The target is a DUF4913 domain-containing protein from an unclassified Rathayibacter.

Target sequence: MSDEDLFDVDMDPVRLHPVEVEDMDEEEAPGTYFGSADEWVRKFLRPSYRRRVTAKGQAAGDRWAAEWWTSVEALTRIEALWRMWEETHTSAGSLSAYWINHLDSHMRVLLSPSGPFATSRDENRPGDLLPYTAPPTGMFPPDTQD

Starting binder sequence: SVLEAYRRLVAAAIERTDRASDDDVLAVFSASHDELLALLLAAQRSGHPDAEEIERLFVGLYQRHRERLYRVFVEQNR

Modelled complex:
């Protein structure tokens, strides 16, 4: 597995419009900034919340699983974190409270050596993103309005 | 067949989860999710010809209950 460079292209800081999106008569307004909890994990959580995690059987340390979606506890906590991020990220006064009251609180539980990933064998190096493996196809479809 | 058996297990999981009280639904769903995931992974490792359809059924179970699980979780952690 190759290490991902920090200037991996698809995040977005460069805002040149590389492709002319032709006419979009009926654009679907995006309901959310990230289309799913999984997209939020890939594009916000992993780059923004880097923690060294150690495999079961090593010295005590934080625990995480690349297949985070195998834990229903993680499914529900991550869903809550993503939805709350969507509601708060446009309010300048809310972001610090979101980190302290919600992001840090849920991540402390999820990373706990006694938490849902206590038996994981995934590990990384200091400064790396949390390990990640894509979920089954369709488990996190883009959020669309009905 | 393996696929038919999996469909019956998913249907039973849906029934149990739909009938579970809000106090119980996270635990009931978690037990079903763990069982059905293990069976999906076994089908995938063995190269079972129906593994793709089994995966769709597994995904469908989570998608059906996603909103209720979220709301119950939020309510129980107020």
């Amino acid at each position: 597995m190759s290490d991902e460079d920090l200037f991996d292209v698809d995040m977005d800081p460069v805002r040149l419009h590389p492709v002319e999106v032709e006419d979009m008569d009926e654009e679907e307004a995006p309901g959310t900034y990230f289309g799913s909890a999984d997209e939020w994990v890939r594009k916000f959580l992993r780059p923004s919340y880097r923690r060294r995690v150690t495999a079961k059987g090593q010295a005590a340390g934080d625990r995480w699983a690349a297949e985070w979606w195998t834990s229903v506890e993680a499914l529900t906590r991550i869903e809550a974190l993503w939805r709350m991020w969507e509601e708060t990220h446009t309010s300048a006064g809310s972001l610090s409270a979101y980190w302290i009251n919600h992001l840090d609180s849920h991540m402390r539980v999820l990373l706990s050596p006694s938490g849902p990933f206590a038996t994981s064998r995934d590990e990384n190096r200091p400064g790396d993103l949390l390990p990640y493996t894509a979920p089954p196809t369709g488990m996190f479809p883009p959020d669309t309005q009905d | 067949s393996v696929l038919e058996a999996y469909r019956r297990l998913v249907a039973a999981a849906i029934e149990r989860t739909d009938r579970a009280s809000d106090d119980d639904v996270l635990a009931v769903f978690s037990a079903s999710h763990d069982e059905l995931l293990a069976l999906l992974l076994a089908a995938q490792r063995s190269g079972h010809p129906d593994a793709e359809e089994i995966e769709r059924l597994f995904v469908g179970l989570y998608q059906r209950h996603r909103e209720r699980l979220y709301r119950v979780f939020v309510e129980q952690n107020r």

All structures and binding outcomes here are computed predictions, not laboratory measurements.

The first mutant, Q63L, is expected to be a stronger binder than the starting design. On the binder's third helix, Q63 rests against target P141 and hydrogen-bonds to the backbone of target M139. Leucine gives up that bond but keeps the proline contact, and binder V59 gains one with target P136. A nonpolar side chain seems to suit this proline-rich loop, and the mutant becomes the reference, the design on which further replacements are made and judged.

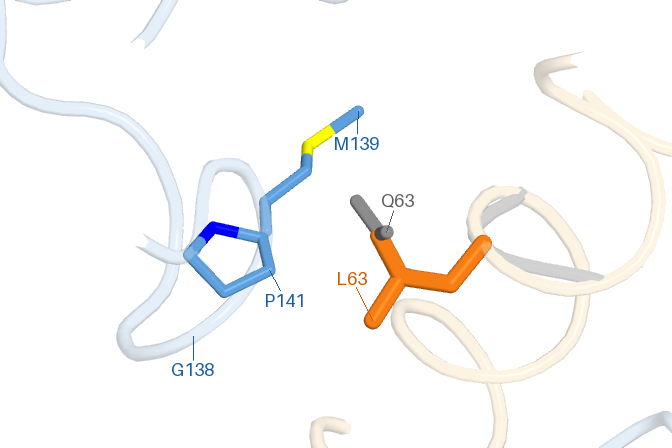
Q63L beside target G138, M139 and P141, with the old binder laid onto the new pose, the old side chain gray, the new one orange and target residues blue. Here and below, any dashes link polar atoms that lie close in one sampled model; some don't hold up in repeat predictions, and the text doesn't count them.

Together, E55D, V59Y and R66Q are expected to give a much weaker binder. In the reference, these third-helix positions reach across the site: E55 touches target P136, V59 touches P136 and M139, and R66 forms salt bridges with target E79 and D143. The mutant cannot be placed reliably on the target. Crowding by tyrosine or loss of positive charge may contribute, but the effects cannot be separated.

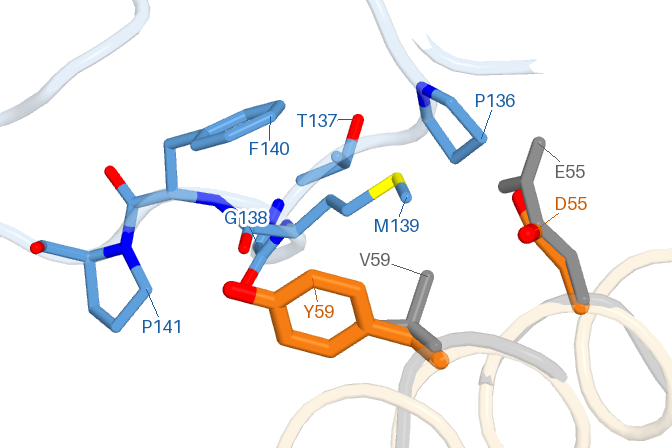
V59Y and E55D, laid onto the earlier pose, with target residues P136 through P141.

With L63E, the design is expected to bind far more weakly. Glutamate loses leucine's contact with target P141 and only grazes G138 and M139, while binder V59 parts from target P136. Binder H33 gains a contact with target T70, to no net benefit. A carboxylate is costly to strip of water, which probably makes it a poor partner for this largely nonpolar loop.

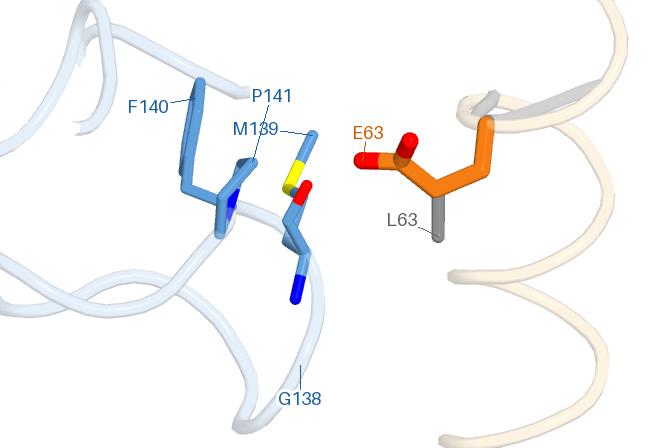
L63E beside target G138, M139, F140 and P141.

The third-helix combination R64Q, Y70E and F73M is expected to be a much weaker binder. Position 64 has no steady partner before or after. Binder Y70 lies across target E79, A80 and R83, whereas glutamate loses R83 and brings its charge close to that of E79. Methionine at 73 keeps target T76 and R77 but trades A80 and H106 for E73. The salt bridge from binder E67 to target R83 also disappears. Repulsion and lost aromatic surface are both plausible causes.

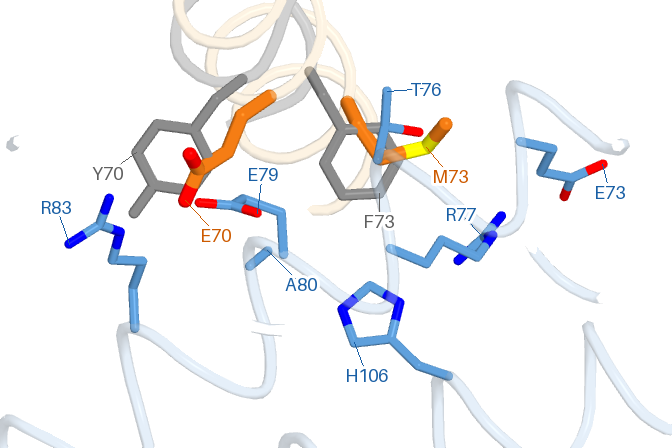
F73M and Y70E with target E73, T76, R77, E79, A80, R83 and H106.

R66K leaves expected binding about the same. Lysine lies against target E79 without arginine's salt bridges to E79 and D143, and remains near the like charge of target R83. Those particular bridges therefore appear dispensable, at least while the position stays positive. The reference keeps arginine.

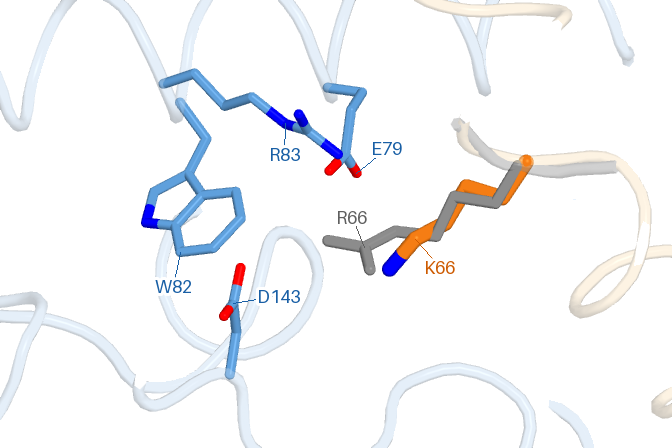
R66K among target E79, W82, R83 and D143.

Reversing the same charge with R66E is expected to make a weaker binder. Glutamate finds no lasting partner, the binder shifts on the target, and binder L63 loses target P141. The likely reason is that an acid is unwelcome beside target E79 and D143, where either basic residue is accommodated.

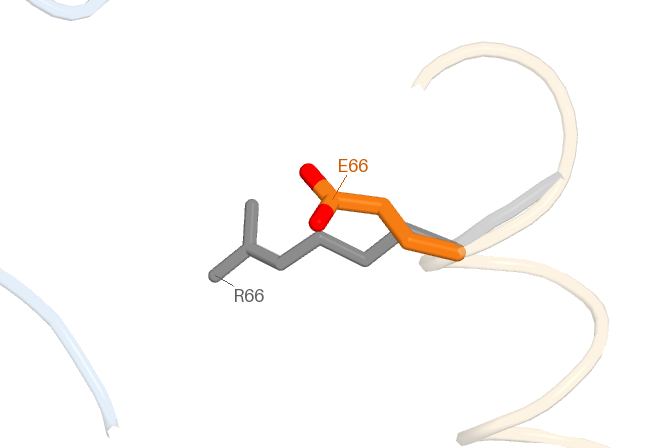
R66E, with the old binder laid onto the new pose and no target residue near enough to draw.

Y62R, in the middle of the third helix, is predicted to weaken binding greatly. Arginine still touches target L75 and M139, as tyrosine does, but binder V59 loses target P136 and M139. New contacts from binder H33, L37 and L40 do not make up the difference. A flexible, charged side chain presumably covers this hydrophobic patch less well than a flat ring.

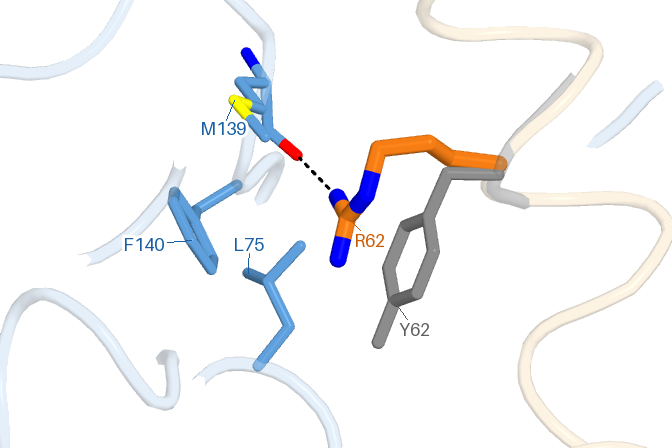
Y62R with target L75, M139 and F140, the old binder laid onto the new pose.

The Y70V mutant is expected to be a far weaker binder. Valine retains target E79 and A80 but no longer reaches R83, and the salt bridge from binder R66 to target E79 becomes a simple contact. Since R66K loses that bridge harmlessly, the missing ring is the likelier cause, perhaps compounded by valine's modest helix propensity.

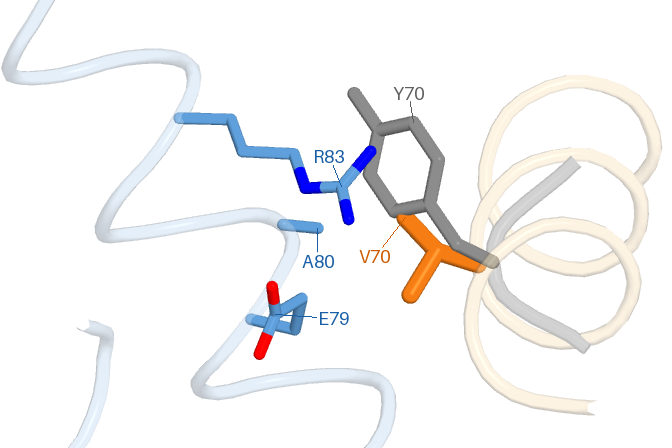
Y70V against target E79, A80 and R83.

Predicted binding is essentially unchanged by L57D. Neither side chain at this third-helix position engages the target steadily, which may be why so large a chemical change matters so little. The replacement is not carried forward.

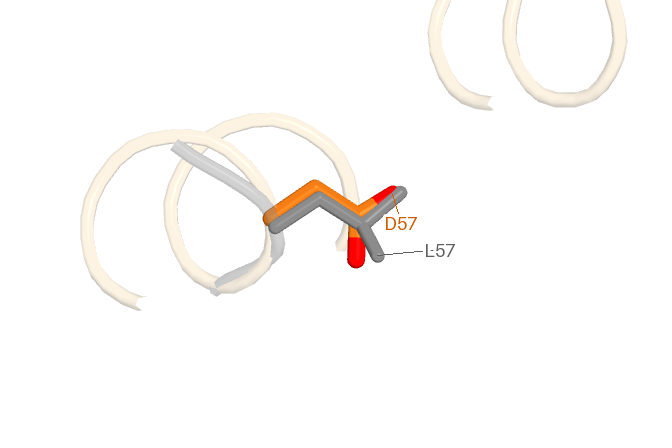
L57D, with no target residue close enough to be shown.

On the second helix, L41R is expected to produce a stronger binder. Leucine has no consistent contact with the target, whereas the long, positive arginine forms a salt bridge with target E67. Binder H33 also gains a hydrogen bond to the backbone of target W69. The improvement plausibly comes from extending the interface to a previously unused acid. This mutant, carrying Q63L and L41R, becomes the reference.

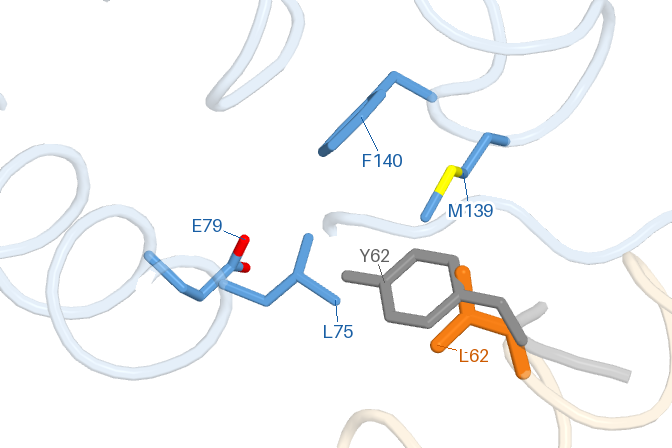
Y62L with target L75, E79, M139 and F140.

That L41R mutant is tested after one other, Y62L, which is made on the earlier reference carrying Q63L alone and is expected to be a much weaker binder than it. Tyrosine covers target L75 and M139, but with leucine no trustworthy arrangement of the complex emerges. Taken with Y62R, this suggests that the size and shape of the ring matter, and that hydrophobicity alone is insufficient. Tyrosine is kept, so the L41R reference carries it too.

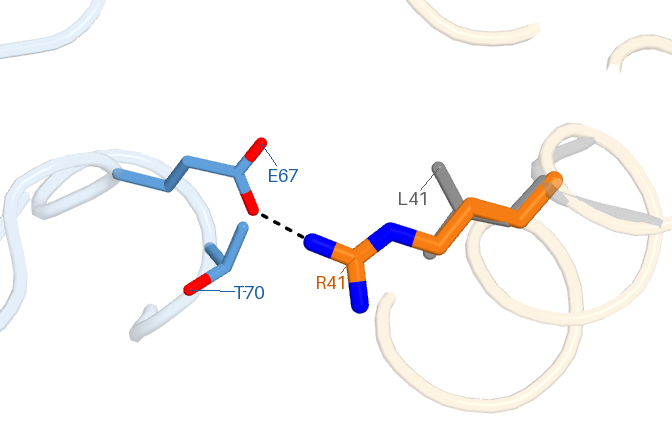
L41R beside target E67 and T70.

The mutant combining I14R, H33F and F58W is expected to be a stronger binder than that reference. Position 14, on the first helix, has no steady target contact in either form. Binder H33 touches target V72 and bonds to the backbone of W69; phenylalanine gives up the bond and spreads over T70, V72 and L75. On the third helix, F58 only brushes target P136, while tryptophan reaches W69, T70 and M139. Broader aromatic packing is a reasonable explanation, though no single replacement can be credited. All three enter the reference.

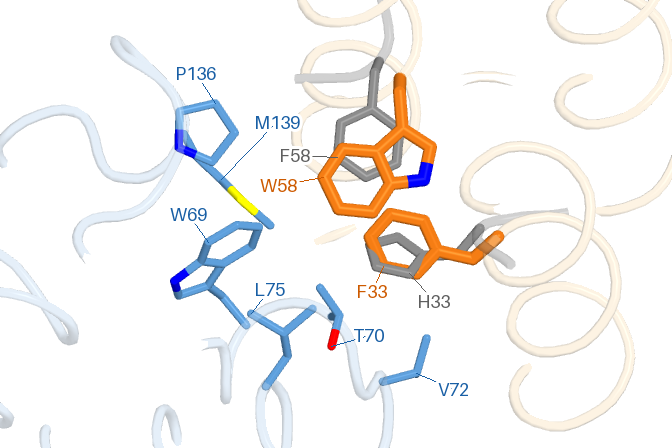
H33F and F58W with target W69, T70, V72, L75, P136 and M139.

S30T, L63Q and F73Y together are expected to bind about as well as the reference. Threonine touches target V72 as serine does. Glutamine at 63 exchanges target P141 for a hydrogen bond to the backbone of G138. Tyrosine at 73 keeps the ring's contacts with target T76, R77, A80 and H106, and adds hydrogen bonds to R77 and H106. A gain there might offset the loss of leucine, but this is not tested separately, and none of the three is retained.

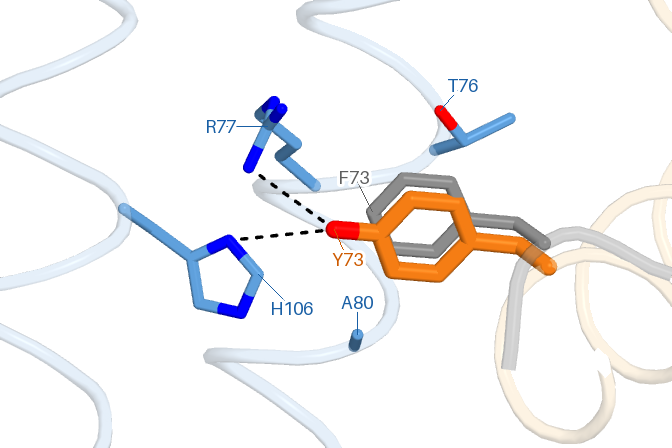
F73Y among target T76, R77, A80 and H106.

Removing a third-helix charge with E53Q makes no appreciable difference to predicted binding. Neither residue holds a steady contact with the target, and the reference stands.

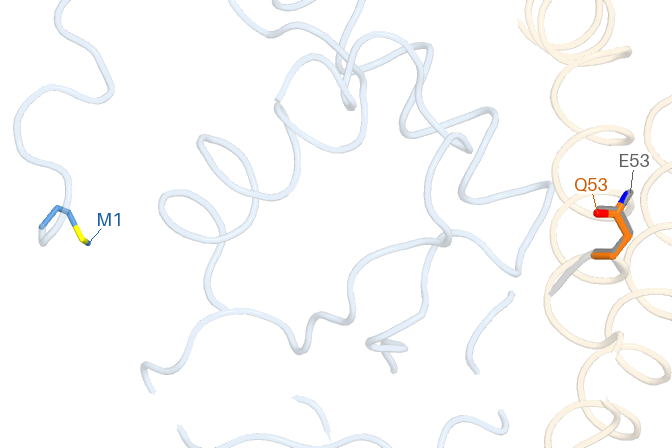
E53Q with target M1.

The E55M mutant is expected to be neither stronger nor weaker. Methionine lies against target P136 just as glutamate does, suggesting that this contact depends on the side chain's carbon atoms more than its charge. Glutamate stays.

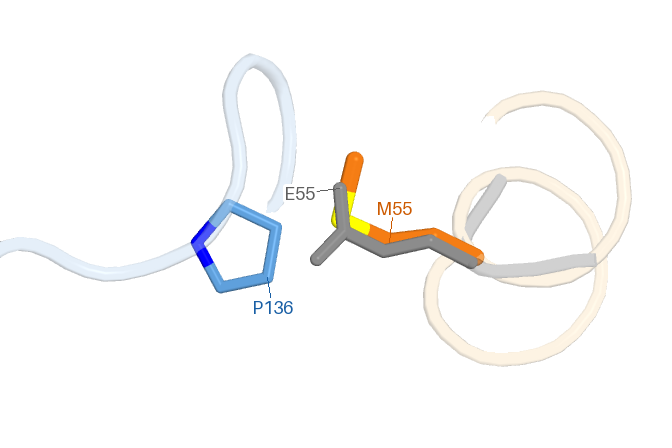
E55M beside target P136.

Combining F33P, E53Q and R66K is expected to yield a far weaker binder. In the reference, F33 covers target T70, V72 and L75, and R66 pairs with target E79; the mutant has no dependable placement. E53Q and R66K are each tolerated alone, the latter in an earlier reference, so suspicion falls on proline. It removes the aromatic ring and lacks the backbone hydrogen-bond donor that a helix needs.

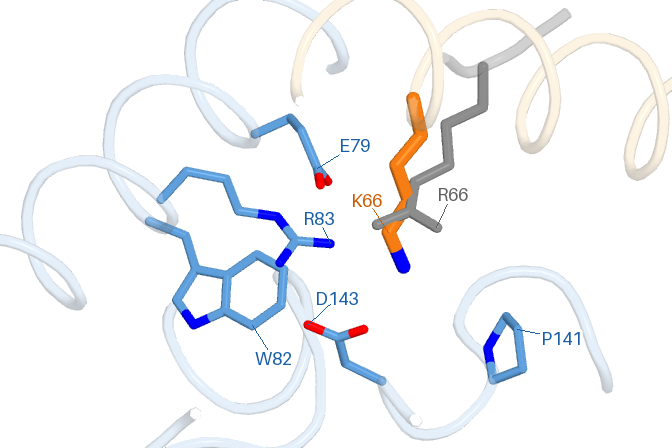
R66K with target E79, W82, R83, P141 and D143.

With R41K, expected binding holds level. Lysine preserves the salt bridge to target E67, so either long, positive side chain appears to serve. Arginine remains in the reference.

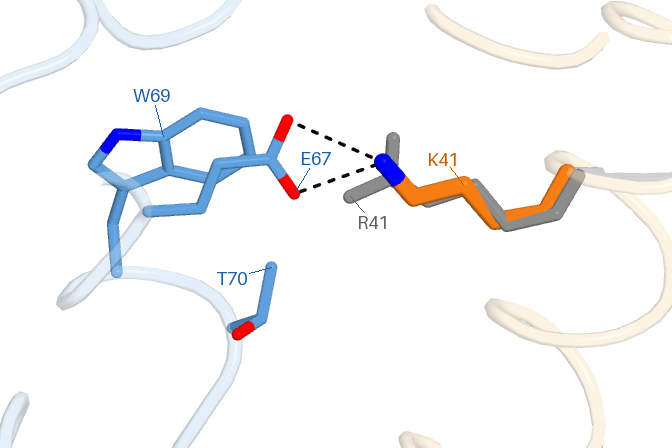
R41K beside target E67, W69 and T70.

The charge reversal R56E is expected to give a binder of similar strength. This third-helix position has no persistent target partner with either charge, and the replacement is not adopted.

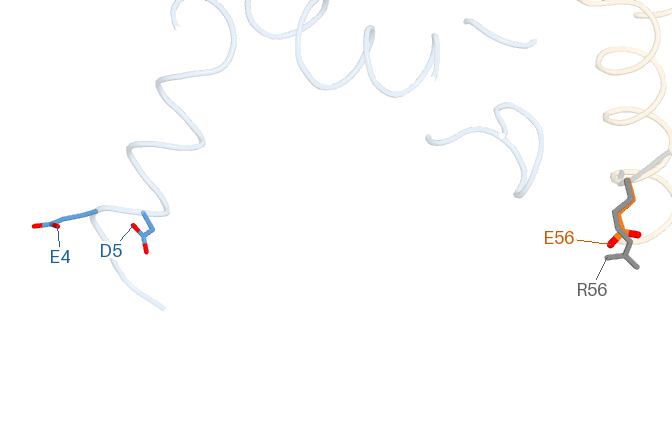
R56E with target E4 and D5.

The best design overall carries I14R, H33F, L41R, F58W and Q63L. It is expected to be a much stronger binder than the starting design, and its interface is predicted with confidence.

Final binder sequence: SVLEAYRRLVAAARERTDRASDDDVLAVFSASFDELLALLRAAQRSGHPDAEEIERLWVGLYLRHRERLYRVFVEQNR

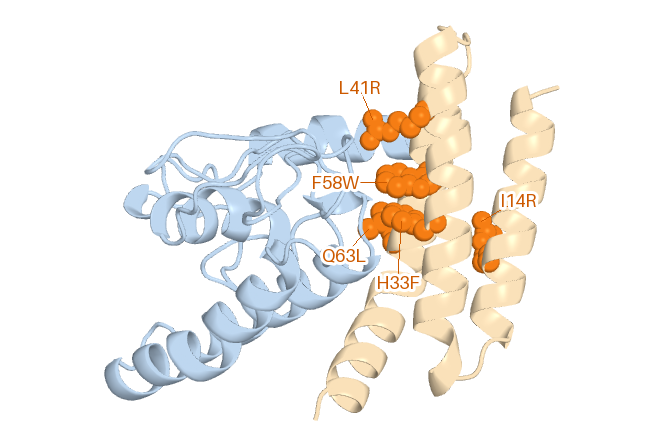
The whole final complex, with the target pale blue, the binder pale orange and side chains that differ from the start as orange spheres.

For this target, the predictions favor an aromatic and nonpolar face built from the binder's second and third helices. Binder F33 and W58, introduced together, cover target W69, T70, V72, L75 and M139, with binder F29, S30 and L37 alongside. Tyrosine is preferred over the alternatives tried at binder position 62, against target L75 and M139, and at 70, against target E79, A80 and R83. Position 73 appears to accept either phenylalanine or tyrosine. The target loop from P136 to P141 is well served by binder V59 and L63.

Around this face, the predictions favor arginine or lysine at binder positions 41 and 66, opposite target E67 and E79 respectively, while binder E67 pairs with target R83. Binder positions 53, 55, 56 and 57 each tolerate the single replacement tried. The changes to avoid are acids at 63 and 66, and probably at 70; giving up the rings at 62 and 70; and, by inference, proline at 33 within the second helix.